# Side-chain replacements in a nanobody against a TNase-like protein

The target is a TNase-like domain-containing protein from an uncultured Dokdonia species.

Target sequence: MLFFMSTNVFALDIELRTYKNRVCYDGDTCYITIPVLPSRLKKMSVRILGIDTPEIRGKCPEEKNLALRARIFANKVFKEAKNIEYKNLRWGKYGGRLLSNVYLDGKLYSNLVIEKGLARPYDGGIKHGWCK

Starting nanobody: QVQLVESGGGLVQAGGSLRLSCAASGFTIDNRAIAWYRQAPGKEREWVAAIVQIINMTRYADSVKGRFTISRDNAKNTVYLQMNSLKPEDTAVYYCNVRLFVRGRRGEDYWGQGTQVTVSA

A model of the two together, with the target as the first chain:
């Protein structure tokens, strides 16, 4: 009978969270919960490692436009994903936000958003602007 | 099959100590957030403590801070709750809880059967 009814994906149980009808604030920050925590502690956000995306509150029309496109893209692909895996999950520098690589149905999200021209690779150095 | 089995409960005098165990099977605890809850008769189940080992996070309800310690032993696939300086108001059934992603679902809560802790005055 069935061969693969036991294919389990045992990732840390982090669930996407909806806030203001979105699951991601922008192209590199998304909302999550850790469900075993009580209501006041379970709500968190995750910053996607390895990329920089334009800011929603950017300084110029070009940055704001790209930021909205990145937000739309992030929200689309995260909402459509059936399996989301969080790898290299850890606290950011000040402990207010988690950092992670994220795989959506086996594809690394950072690659997807860079390929769309909506993010740049980023590893902690000088951030380049989005205007001009 | 996912299973959580609590043990280590019992009767103890106020001021005493107990260590509860939550043995997991059907998944590994290495990357899981695991919590302890308790429920006293006639009261709602309340959260006590949680451990999220991959991010080195432990958290405690205010009523137990400084008295209870959550820990784990990955080799035994077991989470512990060390309860010191026990009070009559700690009397409850204690449950461990995990939320797992099981194929085709967002997540599902798993609970053990519970272990009774009774603290006498």
């Amino acid at each position: 009978m069935l061969f693969f009814m036991s294919t389990n994906v045992f990732a840390l149980d982090i669930e996407l969270r909806t806030y203001k009808n979105r699951v991601c604030y922008d192209g590199d920050t998304c909302y999550i919960t850790i469900p075993v925590l009580p209501s006041r502690l379970k709500k968190m956000s995750v910053r996607i490692l390895g990329i920089d995306t334009p800011e929603i509150r950017g300084k110029c029309p070009e940055e704001k436009n790209l930021a909205l496109r990145a937000r739309i893209f992030a929200n689309k692909v995260f909402k459509e994903a059936k399996n989301i895996e969080y790898k290299n999950l850890r606290w950011g520098k000040y402990g207010g936000r988690l950092l992670s690589n994220v795989y959506l149905d086996g594809k690394l999200y950072s690659n997807l958003v860079i390929e769309k021209g909506l993010a740049r690779p980023y590893d902690g150095g000088i951030k380049h602007g989005w205007c001009k | 099959q996912v299973q959580l089995v609590e043990s280590g409960g019992g009767l103890v005098q106020a001021g005493g100590s107990l260590r509860l165990s939550c043995a997991a099977s059907g998944f590994t605890i290495d990357n899981r957030a695991i919590a302890w809850y308790r429920q006293a008769p006639g009261k709602e189940r309340e959260w006590v403590a949680a451990i999220v080992q991959i991010i080195n996070m432990t958290r405690y309800a205010d009523s137990v801070k400084g008295r209870f310690t959550i820990s784990r032993d990955n080799a035994k696939n077991t989470v512990y709750l060390q309860m010191n300086s026990l009070k009559p108001e700690d009397t409850a059934v204690y449950y461990c809880n995990v939320r797992l992603f099981v194929r085709g679902r967002r997540g599902e809560d798993y609970w053990g059967q519970g272990t009774q802790v009774t603290v006498s005055a």

The site consists mostly of loops. Target residues I34 to P38, L41, M44, L89, W91 and L98 offer hydrophobic surface to the nanobody's CDR1, CDR2 and framework. Target F10 and A11 meet CDR1, and the acidic target E15 pairs with R99 of CDR3. Numbering is sequential along each chain.

All structures and binding effects described here are computed, not measured. Each round modifies the parent sequence, meaning the best design so far, and is compared with it.

## Round 1: N31R

N31R, in CDR1, ranks lower than the parent sequence and is dropped. The asparagine has no stable contact with the target, and the arginine only grazes target L12. The contacts do not explain the decline.

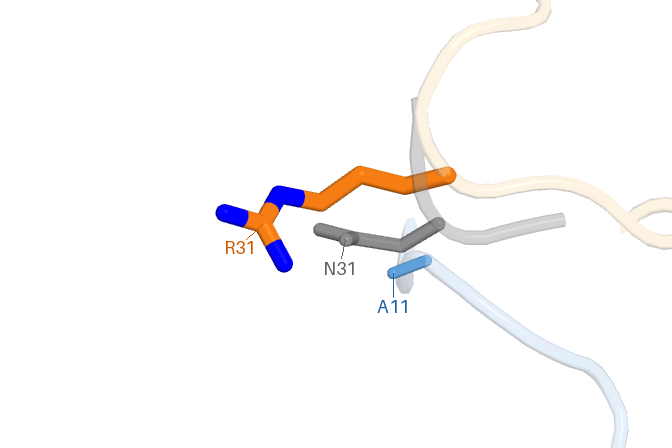
N31R near target A11, with the old side chain in gray, the new one in orange and target residues in blue. Only one of the repeated predictions is pictured each time, with dashes for its possible hydrogen bonds; some don't hold up in repeat predictions, and the text doesn't count them.

## Round 2: I55L

With I55L in CDR2, predicted binding is weaker, so isoleucine stays. Both residues rest against target L89, W91 and L98 and hydrogen-bond to W91 through their backbone, and leucine also reaches target R90. Since the two are equally large and differ in branching, shape probably matters more here than an extra contact.

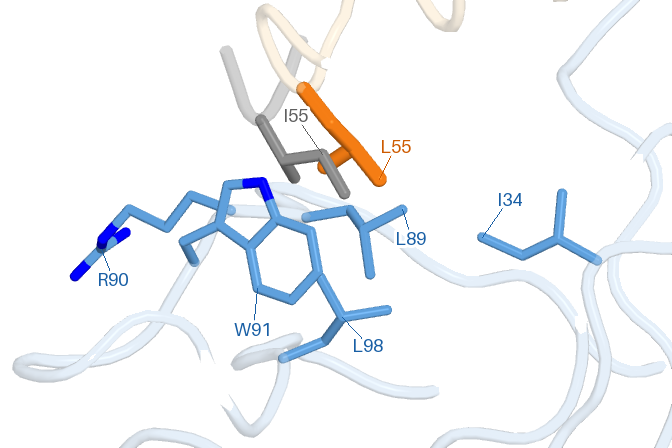
I55L among target I34, L89, R90, W91 and L98.

## Round 3: R99G

The CDR3 replacement R99G is predicted to diminish binding and is discarded. Arginine lies against target E15 and P35 and forms a salt bridge with E15, whereas glycine merely brushes target D13. The pose shifts: binder F101 gains target D13 and I14, while binder R32 and A35 lose target A11 and V36, respectively. A side chain at 99 seems to help seat the nanobody.

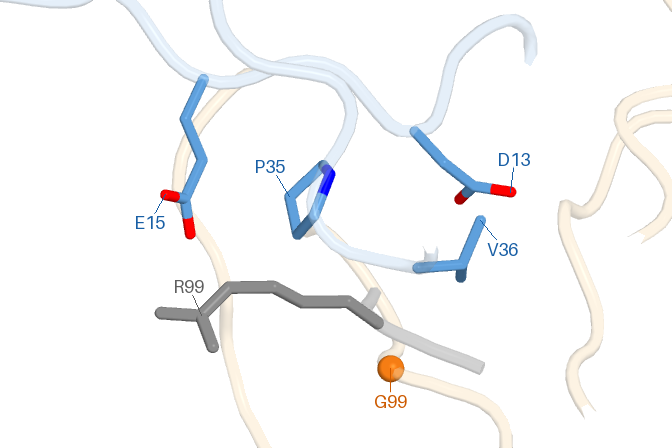
R99G with target D13, E15, P35 and V36.

## Round 4: R99H

R99H is predicted to bind more tightly, and it enters the parent sequence. Histidine keeps the contacts with target E15 and P35, trades the salt bridge for a hydrogen bond and adds target L12. Binder L100 also gains target V9. A compact polar ring may fit this partly acidic, partly hydrophobic spot better than a long, flexible cation.

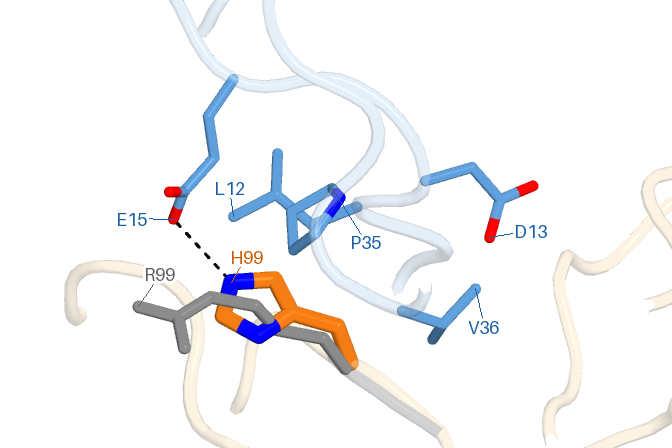
R99H with target L12, D13, E15, P35 and V36.

## Round 5: N56D+H99R+R106K

N56D+H99R+R106K ranks lower and is set aside. In CDR3, R99 restores the salt bridge to target E15 but gives up target L12, and K106 loses the arginine's faint contact with both. CDR2 position 56 has no steady partner either way. Round 4 makes the return to R99 a likely cause, although the other replacements may contribute.

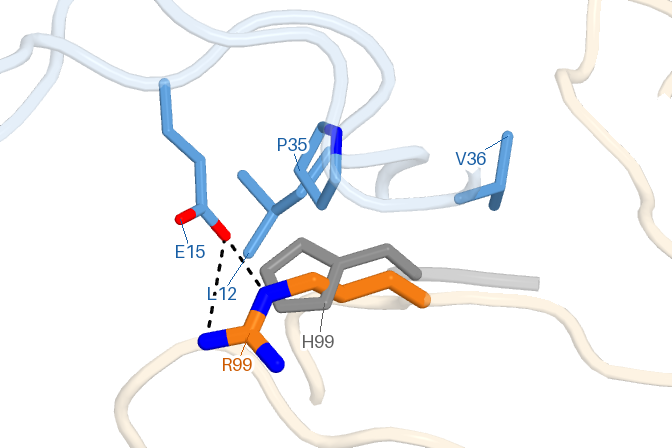
H99R beside target L12, E15, P35 and V36.

## Round 6: N31R

On the parent sequence carrying H99, N31R leaves predicted binding about the same and is not kept. Asparagine and arginine both just skim target D13, and no salt bridge forms. Comparison with round 1 suggests that a replacement's effect depends on the sequence around it.

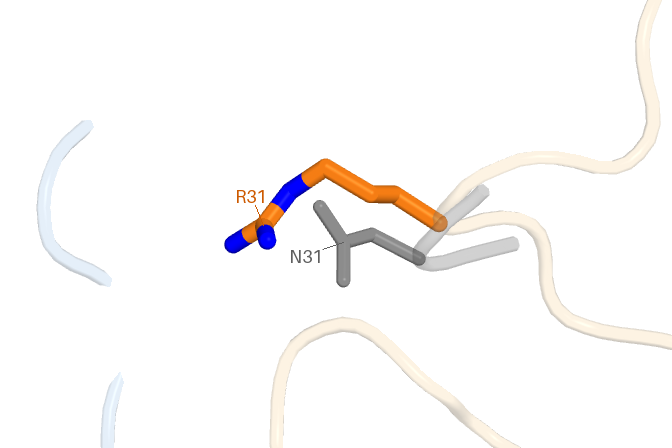
N31R, with no target residue close enough to be drawn.

## Round 7: G107K

G107K, in CDR3, is predicted to bind more weakly, so glycine remains. Lysine turns marginal contact with target L12 and E15 into close packing and a salt bridge to E15. However, binder H99 loses both of those residues, including its hydrogen bond. The lysine appears to compete for partners that are already engaged, which shows why a new salt bridge must be weighed against what it displaces.

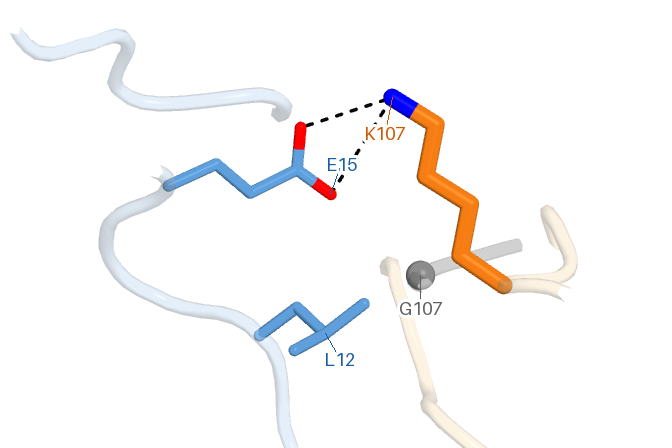
G107K beside target L12 and E15.

## Round 8: R32K+I34L+F101Y

Predicted binding is weaker for R32K+I34L+F101Y, and the parent sequence stands. In CDR1, K32 keeps target A11 and adds D13, while position 34 stays at the fringe of target V36. In CDR3, Y101 retains target L12 but loses the phenylalanine's packing and backbone hydrogen bond with target F10. Binder V2 and L100 also release target V9. A looser hold on this loop could explain the result, but no single replacement can be blamed.

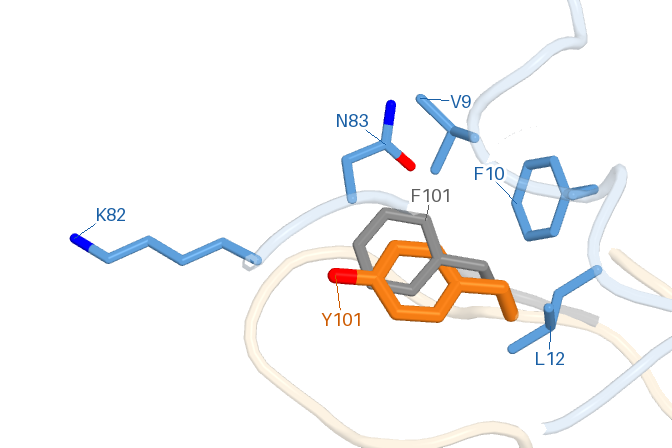
F101Y with target V9, F10, L12, K82 and N83.

## Round 9: G26S

G26S, in CDR1, ranks about level with the parent sequence and is not adopted. Serine loses the glycine's slight contact with target T7 and V9. Binder R32 gains a hydrogen bond to the backbone of target A11, while binder V2 leaves target V9. These small changes may offset each other.

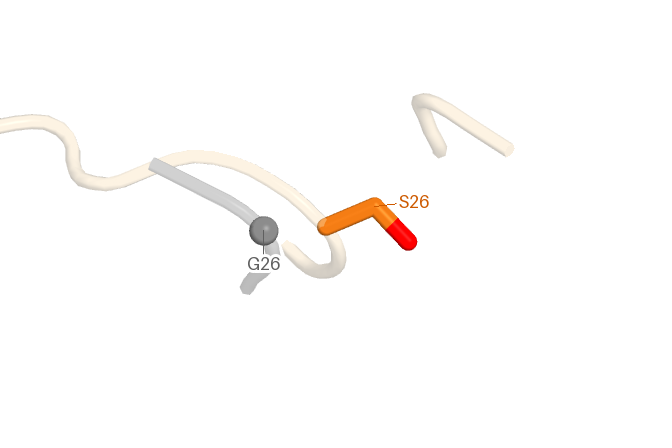
G26S, with no target residue near enough to show.

## Round 10: N97D

N97D, at the base of CDR3, makes little difference to predicted binding, and asparagine stays. Either residue only grazes target V36, so the added negative charge has no evident partner on the target.

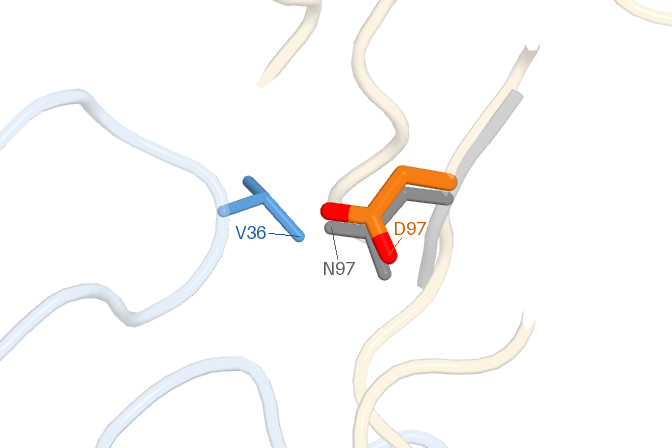
N97D near target V36.

## Round 11: I54T+H99R+V102T

I54T+H99R+V102T is predicted to diminish binding and is dropped. In CDR2, T54 exchanges hydrophobic contact with target L89 for a hydrogen bond to target D13. In CDR3, R99 makes a salt bridge with target E15 and a backbone hydrogen bond with target L12, and T102 settles against target V9. Framework Y37, however, loses its hydrogen bond to the backbone of target V36. The new polar bonds may not repay these losses, though the individual effects cannot be separated.

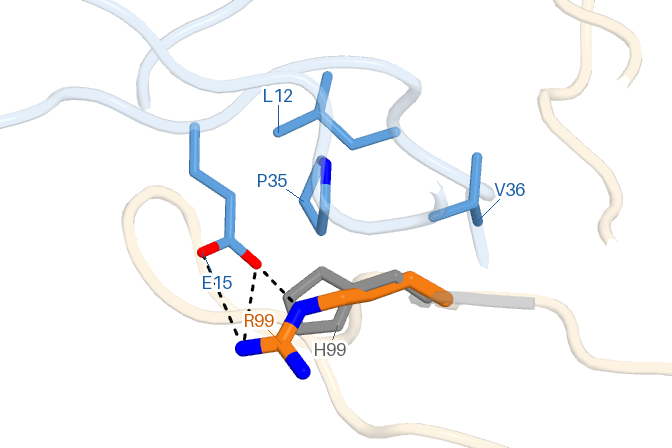
H99R with target L12, E15, P35 and V36.

## Round 12: F101K

F101K, in CDR3, is predicted to boost binding and joins H99 in the parent sequence. Lysine preserves the backbone hydrogen bond with target F10 and the contact with target L12, and adds a hydrogen bond to the backbone of target K82. It no longer lies against F10, and binder H99 loses L12. Lysine plausibly suits this spot because its hydrocarbon stem can cover a leucine while its amine reaches a backbone carbonyl.

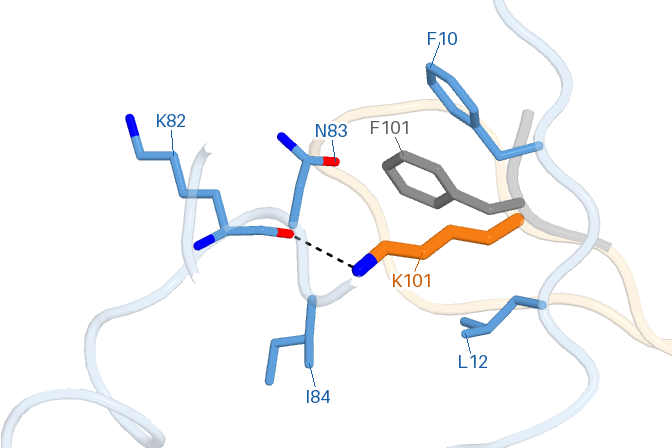
F101K among target F10, L12, K82, N83 and I84.

## Round 13: H99Y

With H99Y, predicted binding is essentially unchanged, so the parent sequence keeps histidine. Tyrosine reproduces the hydrogen bond to target E15 and the packing against target E15 and P35. This fits the idea that position 99 benefits from a ring able to donate a hydrogen bond.

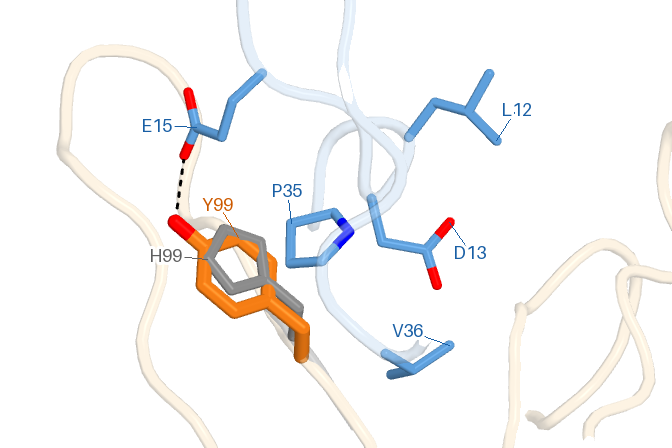
H99Y with target L12, D13, E15, P35 and V36.

## Round 14: I55Y

I55Y ranks far lower and is rejected. Isoleucine nestles among target L89, R90, W91 and L98, with a backbone hydrogen bond to W91, and tyrosine holds none of these contacts. Binder Q53 picks up target L89, but binder M57 loses target L37. The large ring probably cannot fit the space that isoleucine fills. Together with round 2, this points to a patch that is selective about shape.

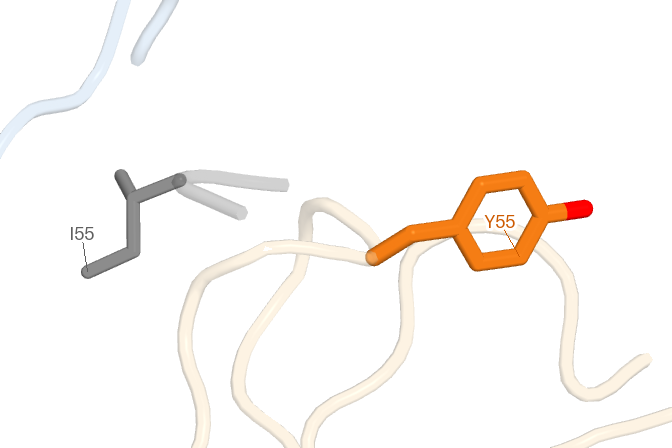
I55Y, with the old binder laid onto the new pose and no target residue close enough to be drawn.

## Round 15: A33R+K101A+G107S

Predicted binding is far weaker for A33R+K101A+G107S, which is discarded. The variant cannot be placed reliably on the target, so only the old contacts offer clues. Binder A33, K101 and G107 make backbone hydrogen bonds with target D13, F10 and E15, respectively. Arginine may crowd the close approach of CDR1, alanine removes the amine that reaches target K82, and serine may restrict the CDR3 backbone. Any of these could contribute.

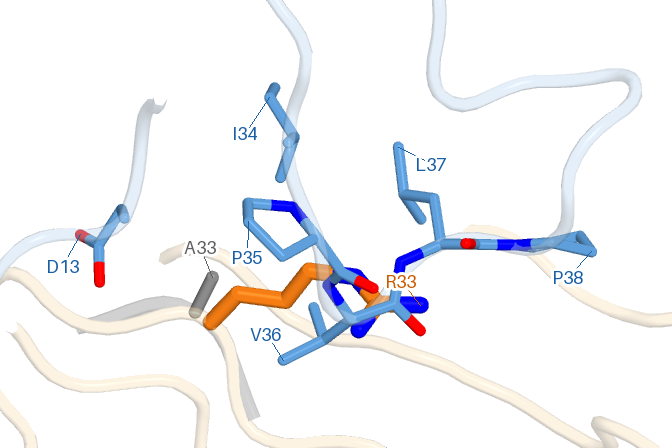
A33R, with the variant laid onto the earlier design's pose, beside target D13 and I34 to P38.

## Round 16: N31R

On the parent sequence carrying H99 and K101, N31R ranks about the same and is left out. Arginine brushes target L12 as well as the D13 that asparagine skims, but it engages neither firmly.

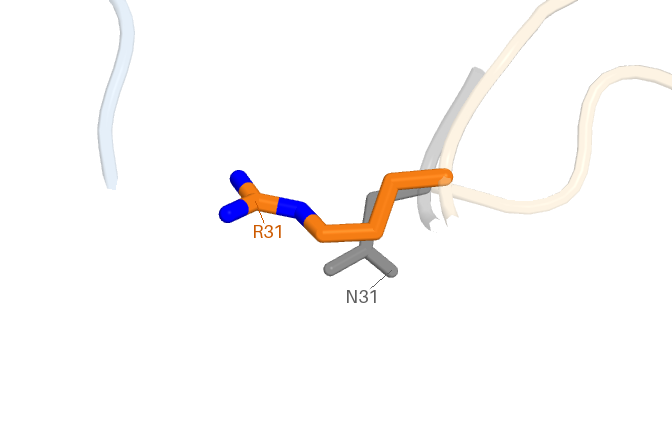
N31R, with no target residue near enough to appear.

## Round 17: N31R+H99Y+R103P

Predicted binding is stronger with N31R+H99Y+R103P, and all three enter the parent sequence. R31 stays peripheral, Y99 adds target D13 to the histidine's contacts, and P103 in CDR3 rests on target A11, whereas arginine lay against target F10. Binder F27 now meets F10, and binder R32 trades packing for hydrogen bonds to the backbones of F10 and A11. Binder A33 and I54 lose their packing with target D13 and L89, respectively.

N31R and H99Y are each neutral alone on the same parent sequence, which suggests a role for proline, perhaps in stiffening CDR3. R103P is not tested alone, however, so the gain belongs to the combination.

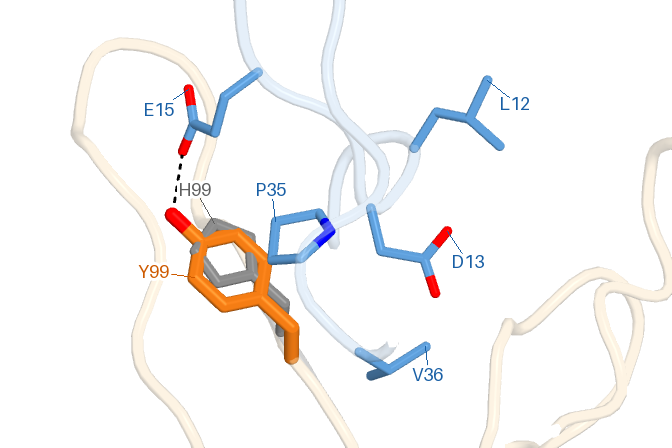
H99Y beside target L12, D13, E15, P35 and V36.

## Round 18: N56D

N56D, in CDR2, has no appreciable effect on predicted binding and is not retained. Although this position lies between binder I55 and M57, which both engage the target, neither asparagine nor aspartate makes a lasting contact.

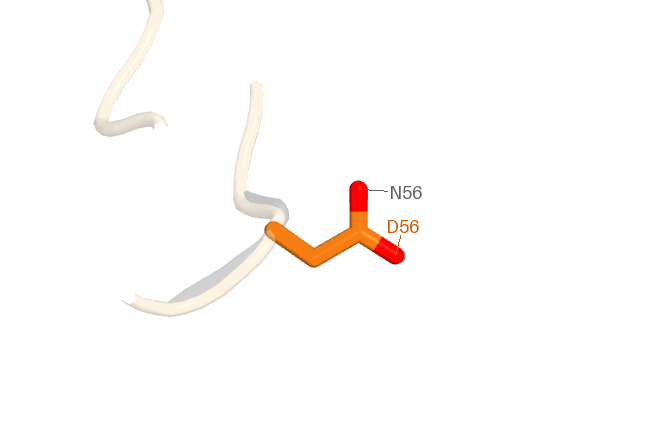
N56D, with no target residue close enough to show.

## The resulting design: N31R+R99Y+F101K+R103P

The best design is the one from round 17. It ranks far higher than the starting nanobody, and its interface is predicted with confidence.

Final sequence: QVQLVESGGGLVQAGGSLRLSCAASGFTIDRRAIAWYRQAPGKEREWVAAIVQIINMTRYADSVKGRFTISRDNAKNTVYLQMNSLKPEDTAVYYCNVYLKVPGRRGEDYWGQGTQVTVSA

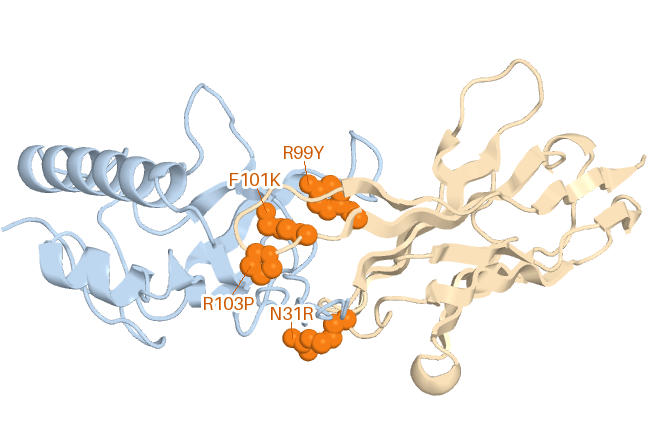
The whole final complex, with the target in pale blue, the binder in pale orange and side chains that differ from the start as orange spheres.

## What this target wants from a binder

The predictions favor a closely fitted hydrophobic CDR2. Binder I55 sits against target L89, W91 and L98, where isoleucine is preferred to leucine and strongly preferred to tyrosine. Binder V52 and M57 extend this surface to target I34, L37 and M44, while binder A35, Y37, W47 and R59 cover target V36, P38 and L41. These supporting positions are never varied, so their preferences are unknown.

In CDR3, the predictions favor a hydrogen-bonding ring, histidine or tyrosine, at position 99 against target E15 and P35. Lysine is preferred to phenylalanine at 101, although its partner varies: it first reaches the backbone of target K82, and in the final design it forms a salt bridge with target E15. Target F10 and A11 are held by the nonpolar binder residues F27, L100, V102 and P103, and by hydrogen bonds from binder R32 and K101 to the target backbone.

The predictions argue against a large ring at binder position 55, glycine or arginine at 99, and a lysine at 107 that seems to compete for target E15. Keeping binder A33 and G107 small looks prudent, since both bond to the target through their backbones, though the evidence for 33 comes only from a combined replacement. The single replacements tried at binder positions 26, 31, 56 and 97, which have little or no target contact, bring no predicted gain.